Side-chain changes in a nanobody against 2-amino-4-hydroxy-6-hydroxymethyldihydropteridine diphosphokinase

The target was 2-amino-4-hydroxy-6-hydroxymethyldihydropteridine diphosphokinase from the Terrabacteria group.

Target sequence: MTRAYLSLGANIGDPEAQLVEALRRLAVSPGNRLAAVSSLYRTAPQGFTDQPDFLNCAVALDTALDPYALLALTQSVEAALGRVRTIRWGPRTIDIDILLHGEARLSDPRLTLPHPRMLERAFVLVPLLEVWQDGDGPAGISRAGLEARLGQLASQPVERVLDRASLLKRVQGVE

Starting nanobody, numbered sequentially along the chain: QVQLQESGGGLVQAGGSLRLSCAASGNTYLIKRMGWYRQAPGKEREFVAAINRFGVTLYADSVKGRFTISRDNAKNTVYLQMNSLKPEDTAVYYCASDRGDYWGQGTQVTVSS

Computed backbone of the complex, before any changes:
Amino acid sequence: MTRAYLSLGANIGDPEAQLVEALRRLAVSPGNRLAAVSSLYRTAPQGFTDQPDFLNCAVALDTALDPYALLALTQSVEAALGRVRTIRWGPRTIDIDILLHGEARLSDPRLTLPHPRMLERAFVLVPLLEVWQDGDGPAGISRAGLEARLGQLASQPVERVLDRASLLKRVQGVE
Amino acid sequence: QVQLQESGGGLVQAGGSLRLSCAASGNTYLIKRMGWYRQAPGKEREFVAAINRFGVTLYADSVKGRFTISRDNAKNTVYLQMNSLKPEDTAVYYCASDRGDYWGQGTQVTVSS
């Protein structure tokens, strides 16, 4: 199995429920094991003010899926949750991004790894650092490096709204 | 990583219609939502409409019922059909991701009275 790191975000309908369901689907998919989940964070939408705030988290998976198979899984989860429309929950807009897949470096139109925007986004780096282990990922990515990049993003506020233990209980169904 | 190119702007009389296009190229899997924003002279840029990969749409109140956003996933292209145009719709229209990571160069729409 290979360690992969994913970033999840949602801001429309019931974003907490969408994130919990996405995490459950990723964790139970064949070939995956949930290694860690971050806290849940609220962040302002970047660029435009007409949208609700996002909820964001990160997950560490041990996966037997190669990067493209994992991408197909993430897209399948996004599609399944994007098609669920109810009066109670409204439209769904879950985003699932692969940040890292072992030491892989990919740069083709289908998939670029490491994720090309991850070091510019506090809403990625803050939850990622909660689940990050040094020695994972390609050379040149370390906790110290990620923390240094986050320090340059002070203009991007990120607020914790649910701690790691509480989010994990909801993902595992122990409420 | 991602390039966005708008087309279809121009001059139209009030009550008329225009259709804008935005083609995306490069690492298009990075785009979760595409949208349109506009900026009139002396005003701040404002949101117009957005659409995700699954056809879920969002509109600014000022354009609801007049504008329709749609997407052709095979072509990585988003369209903005603008009907019942008013002089107040005069602006440069920008294609962008809804997180503001990628922007087109803009296309001018001018609605004469």

All structures and outcomes described here were predicted by computation, and none was tested experimentally.

1. The change L30I altered a CDR1 leucine that lay against H115 and P116 in a target loop. Its effect was to lower predicted affinity relative to the starting design, which remained the parent. Isoleucine still met both target residues, but the binder's N27 lost its hydrogen bond to the backbone of target D108. Isoleucine branches closer to the main chain than leucine does, and this difference in shape may have disturbed the neighboring part of CDR1.

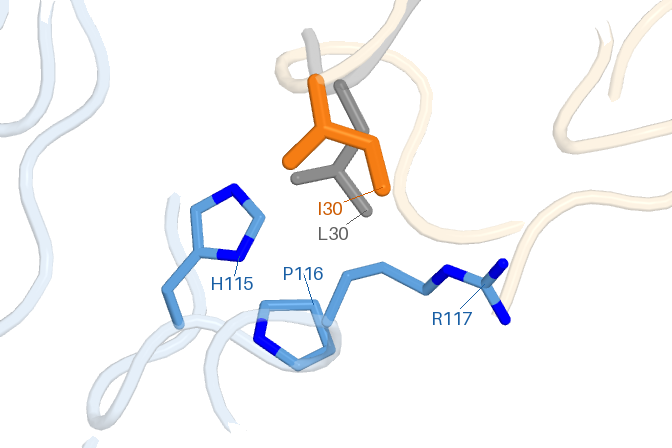
L30I beside target H115, P116 and R117, with the old side chain in gray, the new one in orange and the target's residues in blue. Throughout, dashed lines are the polar contacts of just the one model drawn; some don't hold up in repeat predictions, and the text doesn't count them.

2. In CDR2, N52M replaced an asparagine that only grazed T93 in a target loop. On this target the change was a predicted improvement, and the variant became the parent. Methionine packed against T93, and the binder's R33 gained a hydrogen bond to target N11. The longer, nonpolar side chain probably filled space that asparagine had left open.

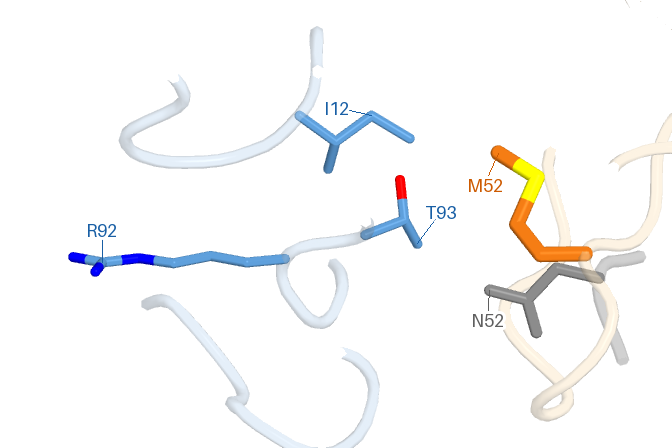
N52M with target I12, R92 and T93.

3. R33K exchanged one positive residue for another in CDR1. The arginine had formed a salt bridge with target D95, made hydrogen bonds to target N11 and T93, and rested on target F54. With lysine, the nanobody ended up binding worse in the model, and the parent was kept. Only the salt bridge survived. Charge alone was apparently insufficient, since arginine's flat guanidinium group can also pack and donate hydrogen bonds across a broader face.

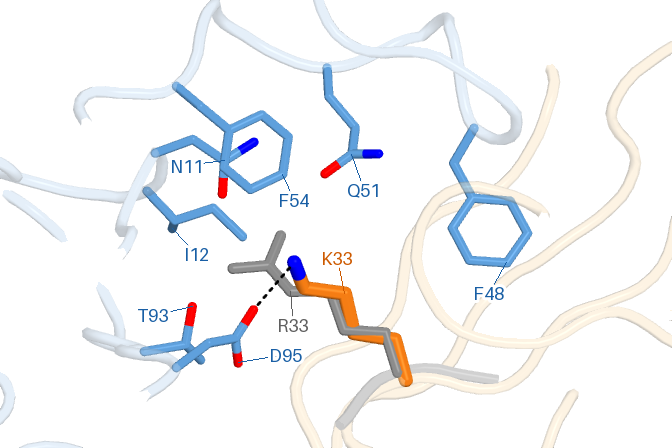
R33K among target N11, I12, F48, Q51, F54, T93 and D95.

4. R99V replaced a CDR3 arginine that lay against the target's F54 and F123. When it was introduced into the parent, predicted binding declined, so R99 stayed. Valine made only a glancing contact with target R121, and the binder's Y102 no longer packed against target R117. Although hydrophobic, valine was probably too short to reach the aromatic rings.

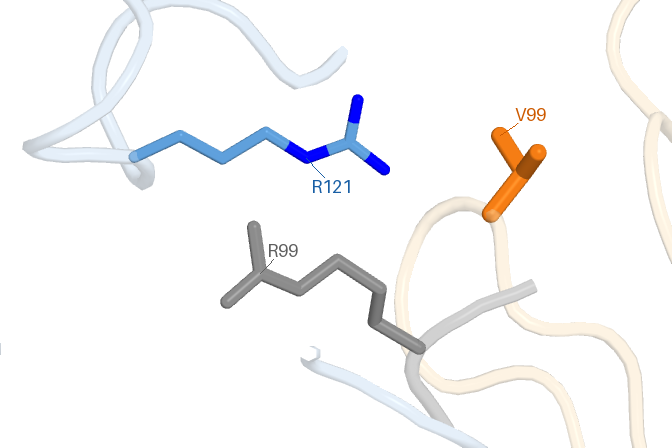
R99V near target R121, with the old binder superimposed on the new pose.

5. R53K altered a CDR2 arginine that formed a salt bridge with E78 on a target helix. For this change, the model expected binding to hold about level, and the parent was retained. Lysine scarcely reached E78. Elsewhere, the binder's M52 gained packing against target I12, while its Y102 lost packing against target R117. These shifts may have offset one another, or the salt bridge may have contributed little.

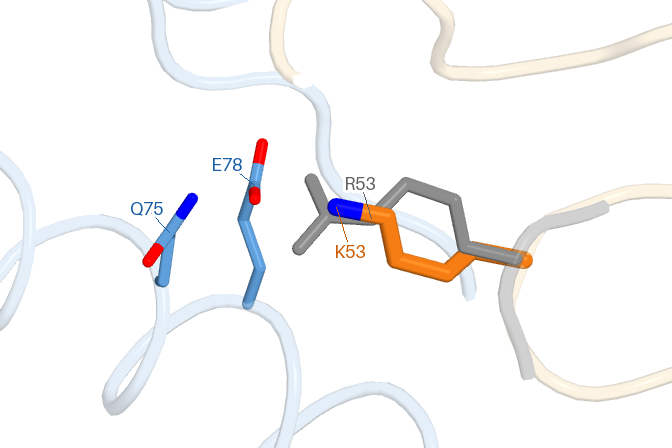
R53K with target Q75 and E78.

6. F54M changed the binder's own F54, a CDR2 residue that covered the target's helical residues E78, A79 and G82. The predicted outcome was a loss of affinity, and the change was dropped. Methionine kept only the contact with G82. A broad, rigid ring probably suited the shallow surface left by alanine and glycine better than a narrow, flexible chain did.

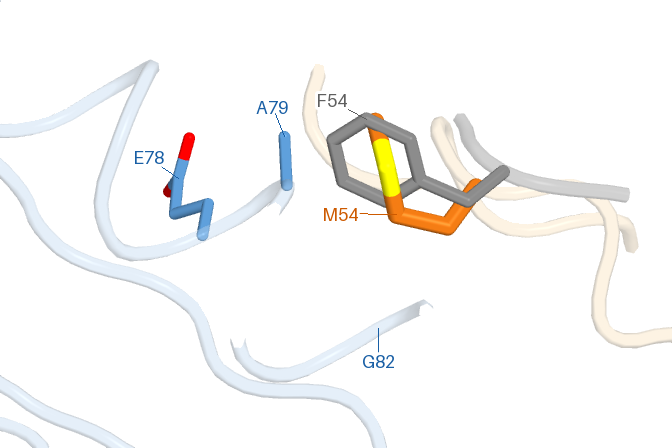
The binder's F54M against target E78, A79 and G82.

7. Y29V replaced a CDR1 tyrosine that packed against target L71, R110 and L111 and formed a hydrogen bond with the backbone of target T112. The change lowered predicted affinity sharply and was not kept. Valine touched only R110, and the binder's N27 lost its bond to the backbone of target D108. The small side chain had neither tyrosine's reach nor its hydroxyl, and probably left this part of CDR1 poorly anchored.

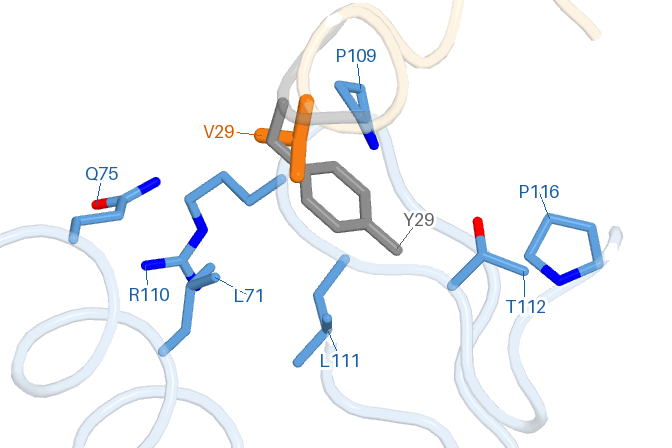
Y29V with target L71, Q75, P109 through T112, and P116.

8. L30I was tried again, now in the parent carrying M52, where the leucine still rested on target H115 and P116. The prediction was impaired binding, and the parent stood. Isoleucine kept both contacts and added target R117, while the binder's R99 gained a backbone-to-backbone hydrogen bond with target Q46. However, the binder lost the bond from N27 to target D108 and the packing of Y102 against target R117. As in the first variant, altered branching seemed to carry a cost elsewhere, which the new contacts did not repay.

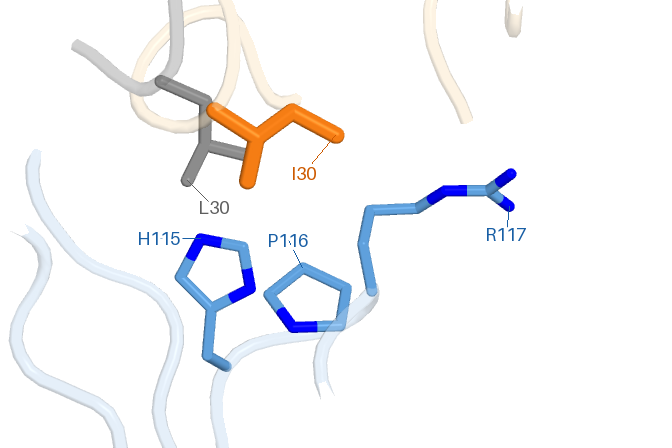
L30I with target H115, P116 and R117.

9. R33L put a nonpolar residue in place of the CDR1 arginine that engaged target N11, F54, T93 and D95. This variant ended up with weaker predicted binding and was set aside. Leucine lost all of those contacts and merely brushed target Q51, although the binder's M52 gained packing against target I12. Together with R33K, the result suggested that this largely polar site favored arginine's combination of charge, length and hydrogen bonding.

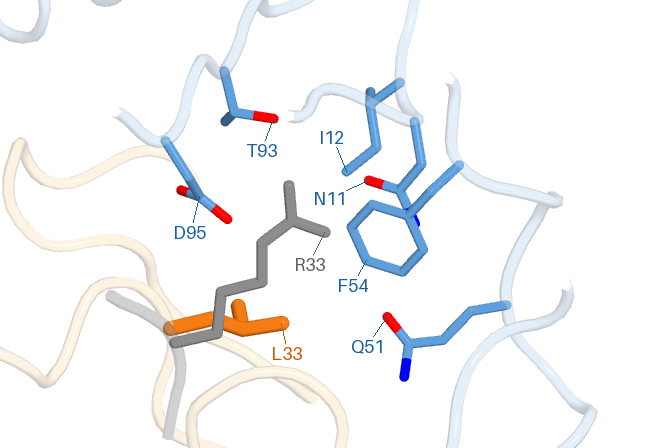
R33L among target N11, I12, Q51, F54, T93 and D95.

10. Y29I returned to the CDR1 tyrosine that met target L71, R110, L111 and the T112 backbone. When isoleucine took its place, modelled binding declined, and the parent was unchanged. Like valine, isoleucine touched only R110, and the bond from the binder's N27 to target D108 disappeared. Loss of tyrosine's packing and hydrogen bond was again the likely cause, though the contacts did not explain why the penalty was smaller than with valine.

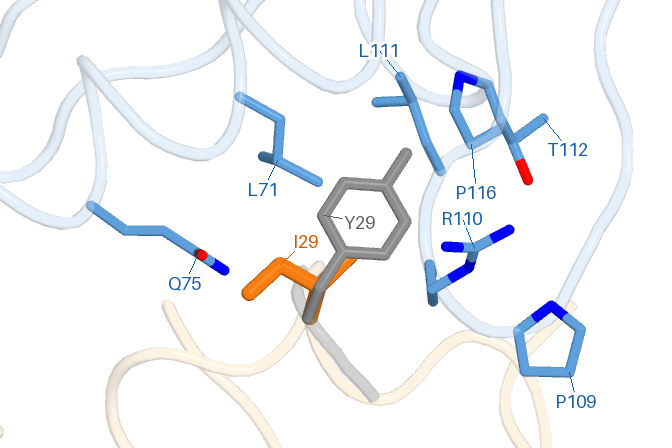
Y29I with target L71, Q75, P109 through T112, and P116.

11. L30N placed a polar side chain of similar size where the CDR1 leucine had lain against target H115 and P116. The model expected binding to fall, so leucine was retained. Asparagine packed against H115 and formed a hydrogen bond with it, but lost P116. The new bond apparently could not replace leucine's nonpolar fit against the proline ring.

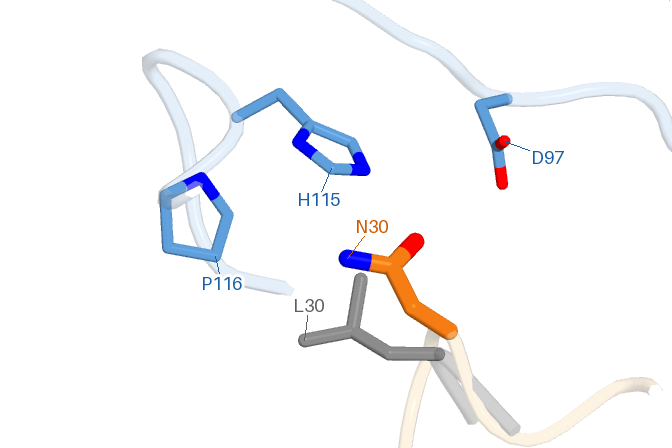
L30N near target D97, H115 and P116.

12. K32T replaced a CDR1 lysine that formed salt bridges with target E78 and D97, packed against target D95 and donated a hydrogen bond to the backbone of target I96. The predicted outcome was a large loss of affinity, and K32 was kept. The model could not place this variant on the target with confidence, so no new contacts could be assigned. The parent's structure suggested that a short, neutral residue would leave this acidic patch without an important positive partner.

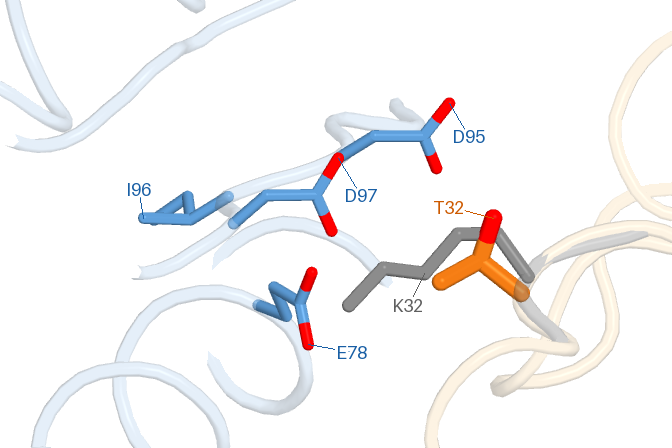
K32T with target E78, D95, I96 and D97.

13. Y29F removed only the hydroxyl from the CDR1 tyrosine, which bonded to the backbone of target T112 and packed against target L71, R110 and L111. This greatly lowered predicted affinity, and the variant was discarded. Phenylalanine lay against R110, L111 and T112, but the hydrogen bond and the L71 contact were gone, as was the bond from the binder's N27 to target D108. Every replacement at position 29 shared these losses, which suggested that the hydroxyl helped to seat the loop and that a ring alone could not.

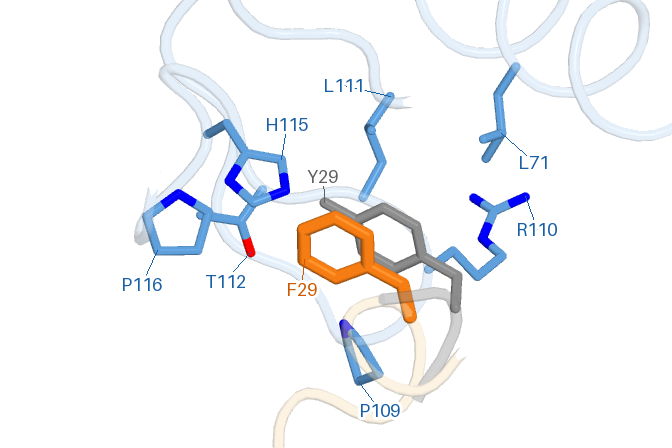
Y29F with target L71, P109 through T112, H115 and P116.

14. G26V added a side chain to a CDR1 glycine that made only marginal contact with target P109. On this target it was a severe predicted impairment, and glycine stayed. Valine found no stable partner, and the adjacent N27 lost its bond to the backbone of target D108. Glycine allows backbone angles that are unfavorable for valine, so its role was probably to shape the loop.

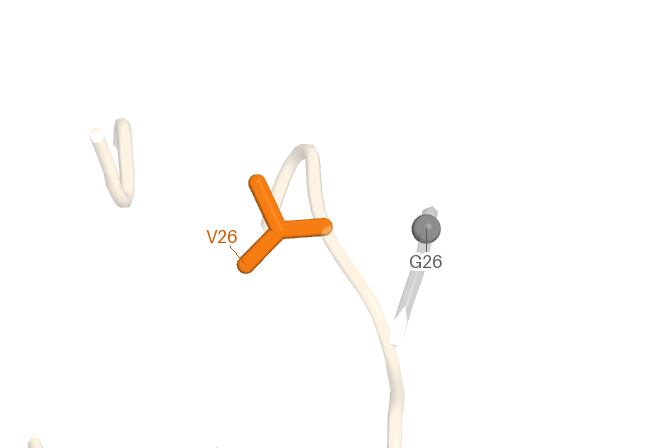
G26V, with no target residue near enough to be drawn.

15. D98N removed the charge from a CDR3 aspartate that lightly touched target F48. The nanobody ended up binding better in the prediction, and this variant became the parent. Asparagine itself made no consistent target contact. In the binder's framework, Y37 traded a hydrogen bond to the backbone of target G47 for one to target Q51, and F47 gained packing against Q51. The binder's M52 also reached target I12. Removing a negative charge near the acidic target residue D95 may have helped, but the direct contacts did not explain the gain.

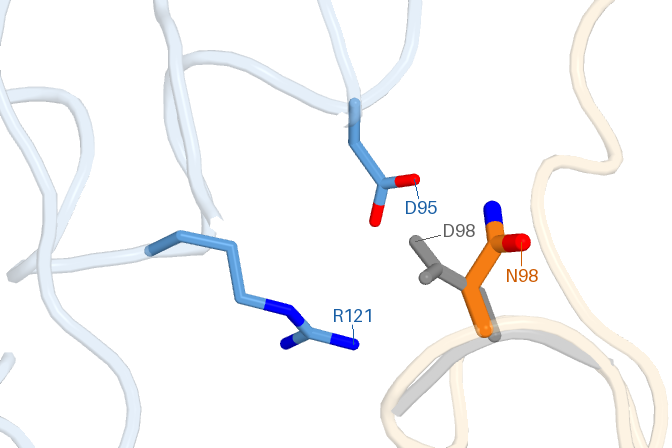
D98N with target D95 and R121.

The best design carried N52M and D98N. It was predicted to bind far better than the starting nanobody, although confidence in its modelled interface was only moderate.

Final sequence: QVQLQESGGGLVQAGGSLRLSCAASGNTYLIKRMGWYRQAPGKEREFVAAIMRFGVTLYADSVKGRFTISRDNAKNTVYLQMNSLKPEDTAVYYCASNRGDYWGQGTQVTVSS

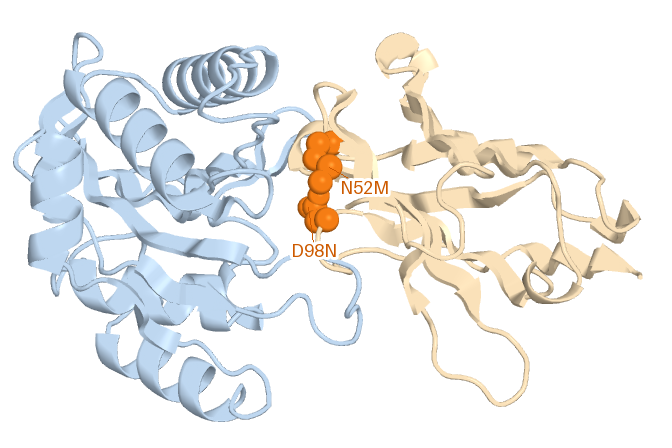
The whole final complex, with the target in pale blue, the binder in pale orange and the side chains changed by N52M and D98N as orange spheres.

Against this target, the predictions favored a binder anchored through CDR1. They called for tyrosine, hydroxyl included, at position 29 against target L71 and R110 through T112, and for leucine at 30 against target H115 and P116. Lysine at 32 suited the target's acidic E78 and D97, while arginine at 33 suited its D95 and N11. Glycine at 26 appeared to help the binder's N27 reach the target backbone.

Beyond CDR1, the predictions favored methionine at 52 against target I12 and T93, an aromatic ring at 54 on the target helix, neutral asparagine over aspartate at 98, and a long arginine at 99 against target F54 and F123. Position 53 accepted either arginine or lysine. The changes to avoid, by these predictions, were shortening the positive side chains at 32, 33 and 99, placing beta-branched residues at 26, 29 or 30, and making position 30 polar. Every variant that lost the hydrogen bond from the binder's N27 to target D108 was predicted to bind worse, even when the substitution looked conservative.